Our target is CymR, a bacterial helix-turn-helix transcriptional regulator, with this sequence: MRLSRKSDYALRALVTLAEQPGRTISIRELAEVNDVPRRFLEHIMLEMKSKGIVRSIPGRIGGFELAMPPEQVTMGRIVRLFDEMLAPIPCVSGTHYEPCTQENRCRFRRVLLDIRNYTARRMEEASLATLIAMQPVAKKEVFGEYLEGAGI

We start from a minibinder of 72 residues: GLEEKLDKLVEEFLDEYPGYADEAEEVAYYAIDDAIDDEPPDEKDIPKVIKEIKKEFRKRMEERKKEEEKNQ

Co-folded model of the target and the binder:
Amino acid sequence: MRLSRKSDYALRALVTLAEQPGRTISIRELAEVNDVPRRFLEHIMLEMKSKGIVRSIPGRIGGFELAMPPEQVTMGRIVRLFDEMLAPIPCVSGTHYEPCTQENRCRFRRVLLDIRNYTARRMEEASLATLIAMQPVAKKEVFGEYLEGAGI
Amino acid sequence: GLEEKLDKLVEEFLDEYPGYADEAEEVAYYAIDDAIDDEPPDEKDIPKVIKEIKKEFRKRMEERKKEEEKNQ
């Protein structure tokens, strides 16, 4: 399971907007702060605008701002907008389902379904309001002794 | 205009590398940003700029494909 570049870059920009409520932020600043190609981010922002997630303000001092309360914009909403499939296998994917001949007897499909459900729930629980209150992940949480419980 | 031509060019790039759509779209925009700075090119130069974008896009995509092959 891997987040698309569009979802990643969209979430970076949205977190930036949520951290600075009331501020209209230009595409140039959003792209620079988040290390995203400017025109790529512009297309991502326009797609979110078409879904009512952000709005654009025209003019020299224009830019983008949230069009929804931060508590209503979740990682799950963004991932569903930009990603193809995040389920571990197609037979438990709600968006990219592929039938399997073994469905009526497969025992390990239950485990994969639980993983899919946990991922979906965690992403829906993670609103922008929740995200801006979280602490950054420390490097040691990703590497070293944490790998046996957090790796893969 | 220029933006419309760039949008069409990106669509062509995505068709050129099926199965790499996520990477190709990002790479396309890096290639565009390399060729077009803050100032848009004169209309007479647009064909040359598009040619440069195509060259840079394909170069970056071949590098990405080589890296993926090392991981497979």

The binder's second helix lies across the target. Along it, Asp22 and Glu26 pair with target Arg5, Glu25 with target Lys6, and Asp33 with target Arg39, while Tyr29 and Tyr30 rest on a patch around target Pro37. Binder Glu3, in the first helix, and Asp38, in a loop, add salt bridges to target arginines.

All structures here are generated by a model, and every effect on binding is predicted from them rather than measured. Each round alters the parent sequence, the best binder so far. Replaced residues always belong to the binder, and the residues they touch to the target.

What happens when we change leucine 6 to tyrosine and aspartate 33 to alanine? Leu6 only grazes Arg39, while Asp33 forms a salt bridge with it and a hydrogen bond to the Arg38 backbone. The pair is predicted to weaken binding, and the variant cannot be placed reliably on the target. Losing the carboxylate may be the cause, though the bulkier tyrosine could contribute.

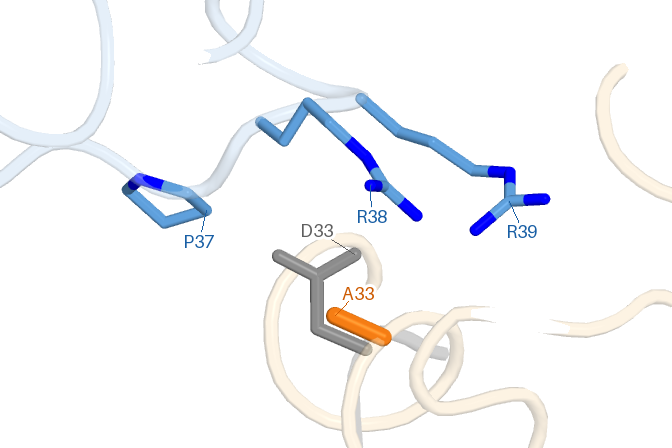
Aspartate 33 to alanine, overlaid on the parent's pose near target Pro37, Arg38 and Arg39, with the old side chain gray, the new one orange and target residues blue. In every panel, a dashed line is a polar contact in that particular model; the text counts only contacts that most of the models share.

How about aspartate 22 to serine, glutamate 25 to methionine and tyrosine 29 to tryptophan? The acids pair with Arg5 and Lys6, and Tyr29 lies against Pro37, Arg39, Phe40 and His43. This variant ranks lower, with no clear binding arrangement. Removing acids from a basic surface and enlarging the ring are both plausible causes.

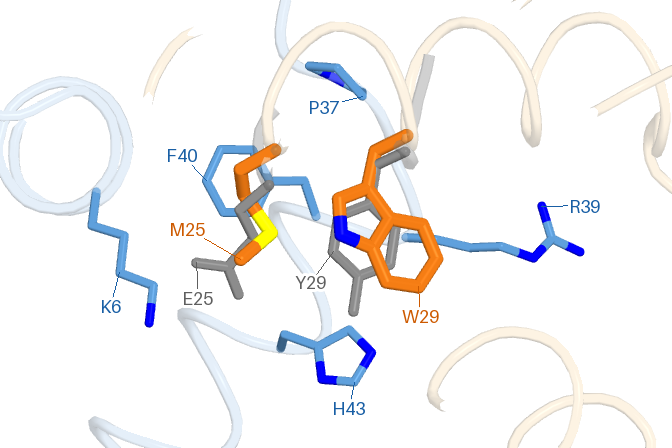
Tyrosine 29 to tryptophan and glutamate 25 to methionine, near target Lys6, Pro37, Phe40 and His43.

Does changing glutamate 23 to aspartate matter? Glu23, in the second helix, just brushes Arg5. Predicted binding is essentially unchanged, so the parent sequence stays. Asp23 does form a salt bridge with Arg5, but that arginine already has acidic partners, and another may add little.

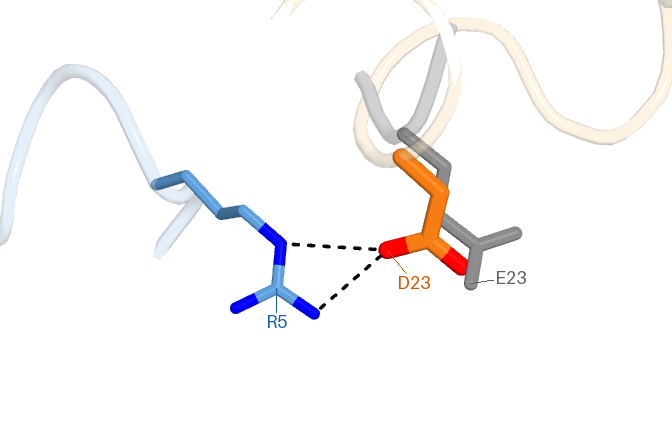
Glutamate 23 to aspartate, beside target Arg5.

What do you expect from tyrosine 30 to tryptophan with glutamate 67 to lysine? Tyr30 touches Pro37, and Glu67, in the third helix, has no lasting contact. The combination is predicted to strengthen binding and becomes the parent sequence. Trp30 spreads over Asp35, Val36 and Pro37 while Lys67 stays off the interface, making the broader ring the likelier contributor.

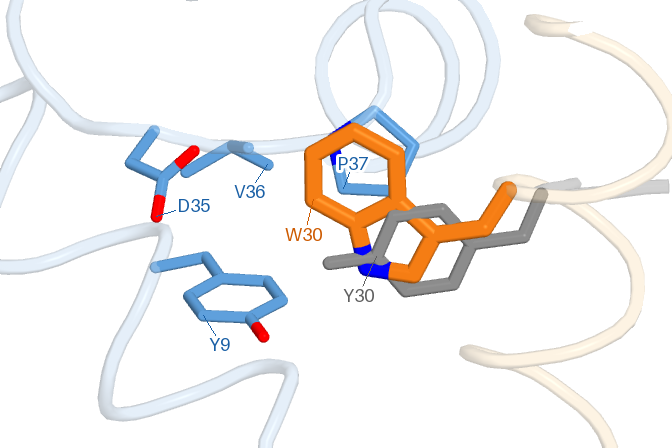
Tyrosine 30 to tryptophan, with target Tyr9, Asp35, Val36 and Pro37.

What if we reverse a charge, taking glutamate 26 to lysine? Glu26 nestles against Arg5 and Tyr9, with a salt bridge to the first and a hydrogen bond to the second. Predicted binding is greatly reduced, and no convincing complex emerges. Lysine probably repels Arg5, and it cannot accept a hydrogen bond from Tyr9.

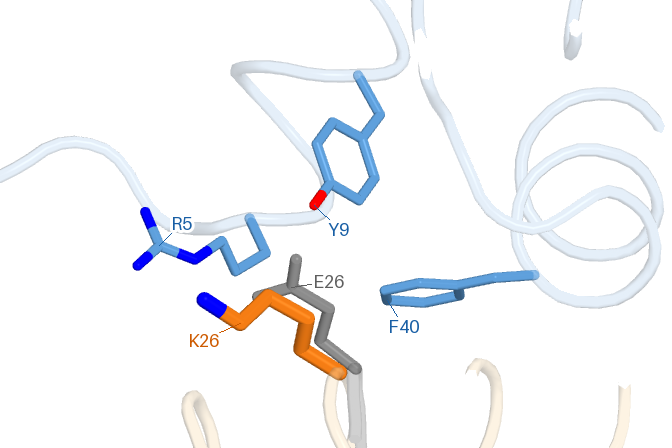
Glutamate 26 to lysine, with target Arg5, Tyr9 and Phe40.

And if we return tryptophan 30 to tyrosine, leaving binder Lys67 in place? Trp30 covers Asp35, Val36 and Pro37. The reversal is expected to hurt. Tyrosine reaches only Pro37, and binder Glu23 loses its touch on Arg5. This round isolates position 30, supporting the idea that tryptophan's wider surface supplies the earlier gain.

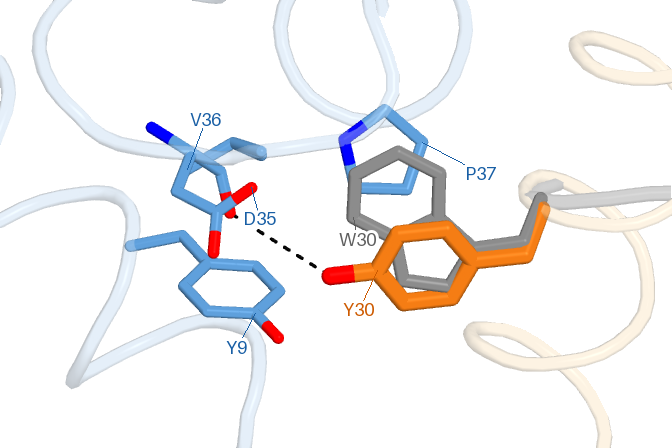
Tryptophan 30 to tyrosine, with target Tyr9, Asp35, Val36 and Pro37.

What comes of shortening glutamate 26 to aspartate? Glu26, remember, holds both Arg5 and Tyr9. This replacement is predicted to be strongly beneficial, and we carry it forward. Asp26 keeps the same interactions, while binder Asp22 loses its salt bridge to Arg5 and binder Glu23 its contact there. The contacts do not explain so large a gain; perhaps the shorter chain fits better or gives up less freedom on binding.

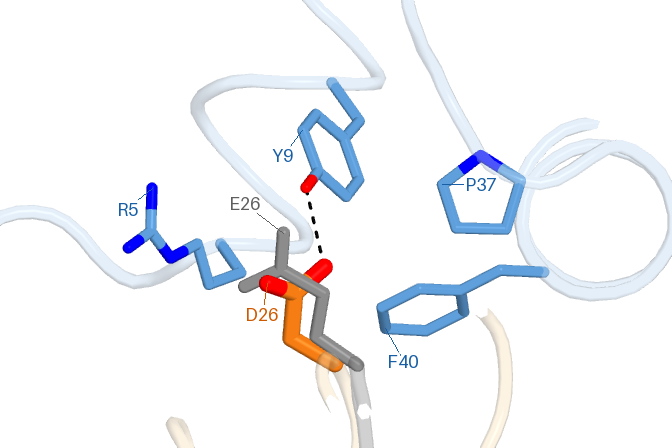
Glutamate 26 to aspartate, among target Arg5, Tyr9, Pro37 and Phe40.

Where do glutamate 3 to valine, glutamate 25 to glycine and aspartate 26 to threonine take us? These acids pair with Arg39, Lys6 and Arg5, respectively. The variant ranks far lower, and its position on the target is uncertain. The salt bridges become impossible, and glycine and threonine may destabilize the helix, but we cannot separate these effects.

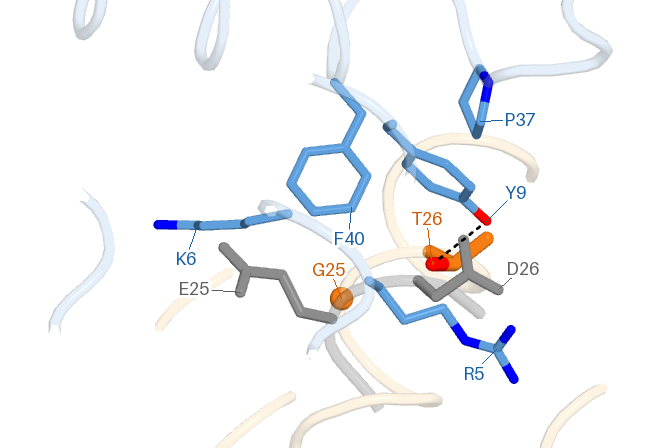
Aspartate 26 to threonine and glutamate 25 to glycine, near target Arg5, Lys6, Tyr9 and Phe40.

How would you judge tyrosine 29 to glutamate with tryptophan 30 to phenylalanine? Tyr29 sits among Pro37, Arg39 and Phe40 and now hydrogen bonds to His43, while Trp30 spans Asp35 to Pro37. Together they are predicted to weaken binding sharply. Glu29 and binder Asp7 gain salt bridges to Arg39, but both positions lose His43, and Phe30 misses Asp35. Extra charge pairs apparently cannot make up for the lost packing and hydrogen bonds.

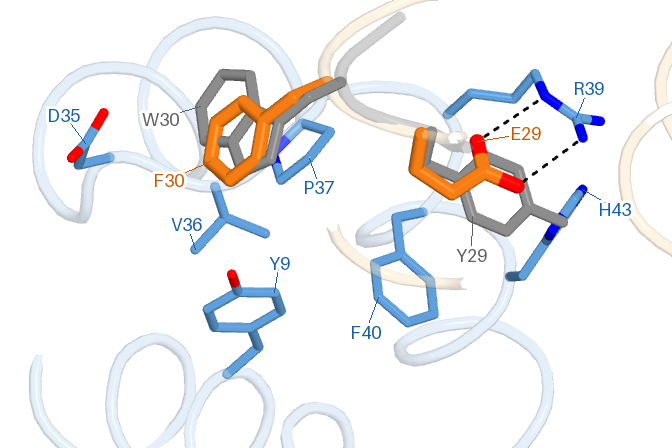
Tyrosine 29 to glutamate and tryptophan 30 to phenylalanine, with target Asp35, Pro37, Arg39, Phe40 and His43.

What about glutamate 39 to asparagine? This binder loop residue makes no consistent contact with the target. The replacement is predicted to be neutral and is not kept. Asn39 also finds no partner, which probably explains the result, although binder Asp33 gains a salt bridge to target Arg39.

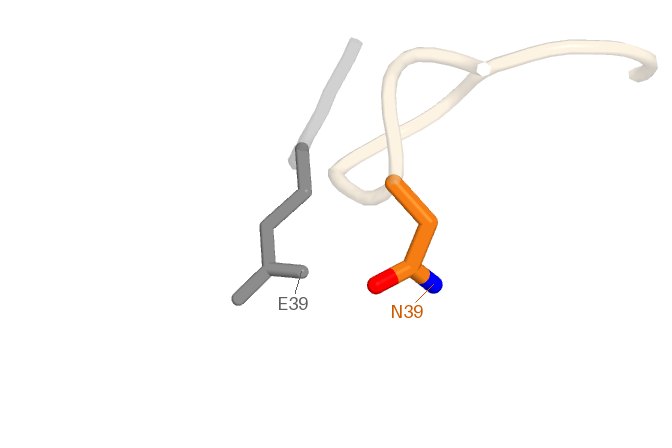
Binder glutamate 39 to asparagine, with no target residue near enough to draw.

What follows from tyrosine 29 to histidine with isoleucine 36 to arginine? Tyr29 bonds to His43, and both it and the loop residue Ile36 lean on Arg39. The pair is predicted to be highly deleterious. His29 keeps Pro37, Arg39 and Phe40, but it and binder Asp7 lose His43, and Arg36 puts a positive charge beside Arg39. Either change could outweigh the new bonds from binder Glu3 and Asp7 to that arginine.

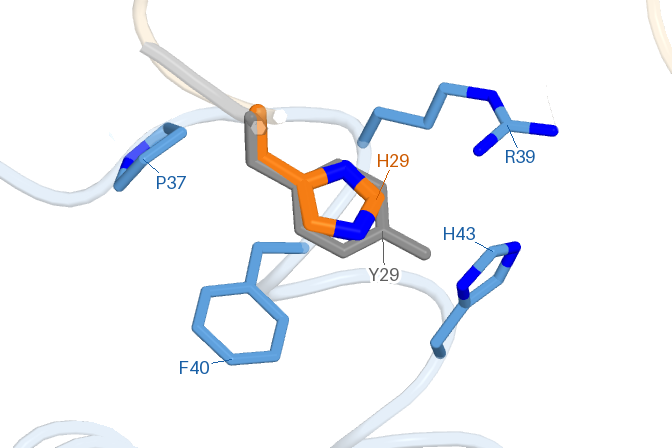
Tyrosine 29 to histidine, with target Pro37, Arg39, Phe40 and His43.

How does aspartate 38 to phenylalanine fare? From the binder's loop, Asp38 forms salt bridges with target Arg28 and Arg38. Predicted binding is reduced. Phe38 rests against Arg28 but no longer engages Arg38, suggesting that this spot prefers a polar partner for the arginine.

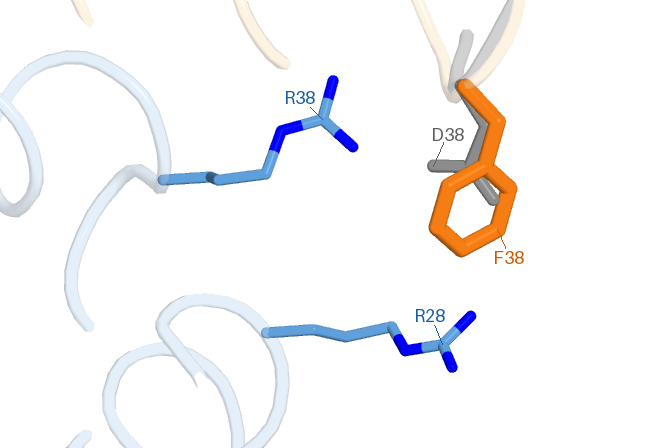
Aspartate 38 to phenylalanine, with target Arg28 and Arg38.

What would tryptophan 30 to phenylalanine and arginine 64 to aspartate do? Trp30 covers Asp35 to Pro37, and Arg64, in the third helix, sits near the similarly charged Arg5. They are expected to hurt considerably, and the model finds no dependable placement. A smaller ring may cost more than charge relief offers, though Asp64 could itself be unfavorable in so acidic a binder.

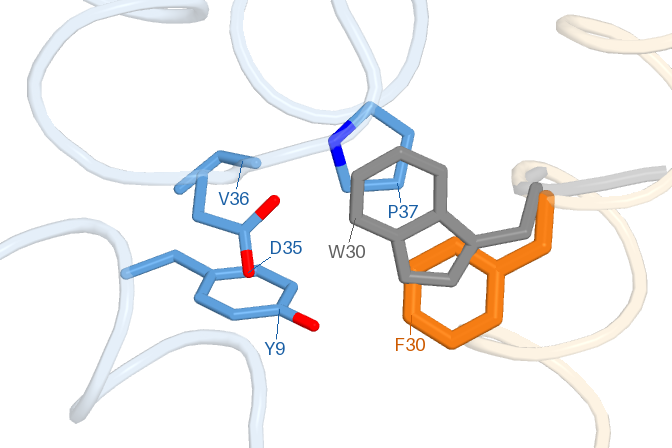
Tryptophan 30 to phenylalanine, overlaid on the parent's pose near target Tyr9, Asp35, Val36 and Pro37.

And glutamate 3 to tryptophan with tyrosine 29 to leucine? Glu3 pairs with Arg39, and Tyr29 fills the patch from Pro37 to His43. This design ranks far below the parent sequence, without a trustworthy pose. Tryptophan cannot form the salt bridge, and leucine lacks both ring and hydroxyl, so either may be responsible.

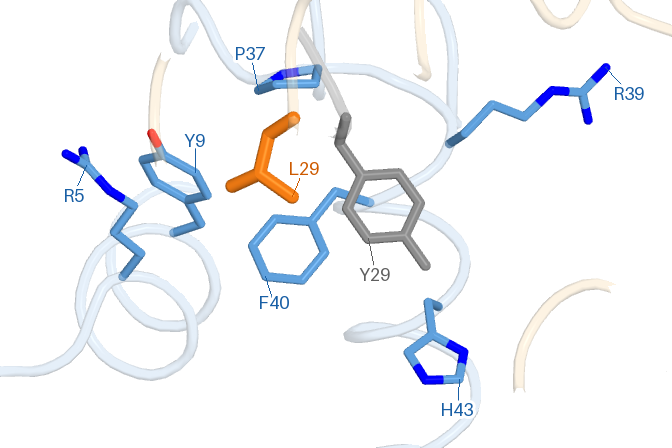
Tyrosine 29 to leucine, near target Pro37, Arg39, Phe40 and His43.

What if we change glutamate 3 to aspartate, alanine 21 to glutamate and isoleucine 36 to glutamate? Glu3 and Ile36 both touch Arg39, while Ala21, in the second helix, has no regular partner. Predicted binding is improved, and all three enter the parent sequence. Asp3 keeps its salt bridge, and Glu21 stays free. Glu36 pairs with Arg39 and bonds through its backbone to Arg38. Binder Asp33 also gains bonds to Arg38, and binder Trp30 one to Tyr9. The added acid beside the arginines is a likely contributor, though it is not tested alone.

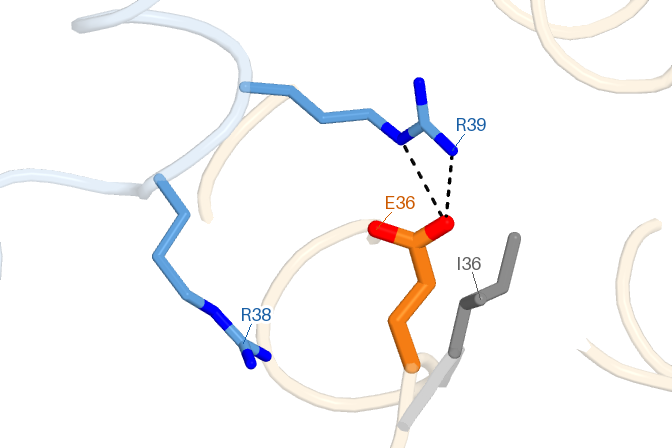
Isoleucine 36 to glutamate, with target Arg38 and Arg39.

What happens with aspartate 26 to asparagine and aspartate 38 to asparagine? Asp26 pairs with Arg5 and bonds to Tyr9, and Asp38 pairs with target Arg38. Predicted binding is about unchanged, and the parent sequence stands. Both salt bridges disappear, as does binder Glu36's backbone bond, yet Asn26 keeps the packing and the Tyr9 bond, and Asn38 hydrogen bonds to Arg38. Size and hydrogen bonding may matter more here than negative charge.

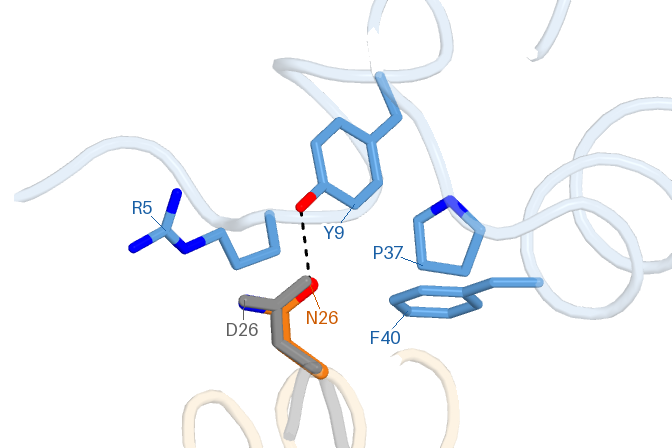
Aspartate 26 to asparagine, among target Arg5, Tyr9, Pro37 and Phe40.

The best design overall carries Asp3, Glu21, Asp26, Trp30, Glu36 and Lys67. It ranks far higher than the start and has a confidently modelled interface: GLDEKLDKLVEEFLDEYPGYEDEAEDVAYWAIDDAEDDEPPDEKDIPKVIKEIKKEFRKRMEERKKKEEKNQ

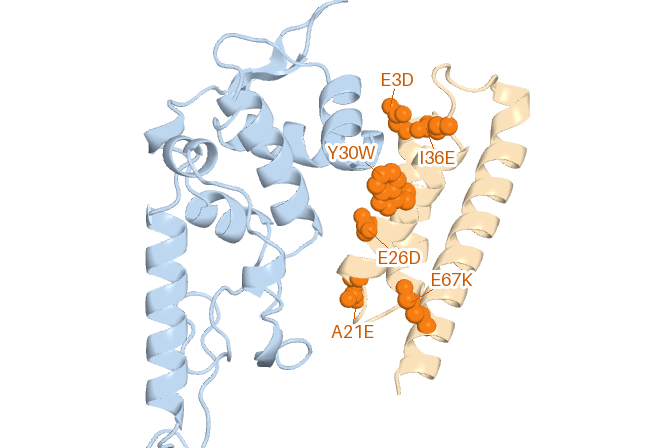
The final complex, with the target pale blue, the binder pale orange and side chains that differ from the start as orange spheres.

So what does CymR want from a binder? The predictions favor an aromatic pair on the second helix: tyrosine at 29, reaching target Pro37, Arg39, Phe40 and His43, and tryptophan at 30, covering target Asp35 to Pro37. At binder position 26 they favor a short hydrogen bond acceptor facing target Arg5 and Tyr9, with aspartate well ahead of glutamate and asparagine apparently tolerated.

Around this center, they favor acids at binder positions 3, 22, 25, 33 and 36, facing the target's basic residues, though that evidence comes from combined replacements. Binder position 38 seems to need a polar partner for target Arg38. They disfavor lysine at 26, a smaller ring at 30 and phenylalanine at 38, and, less certainly, arginine at 36, replacing Tyr29 or stripping away several interface acids at once.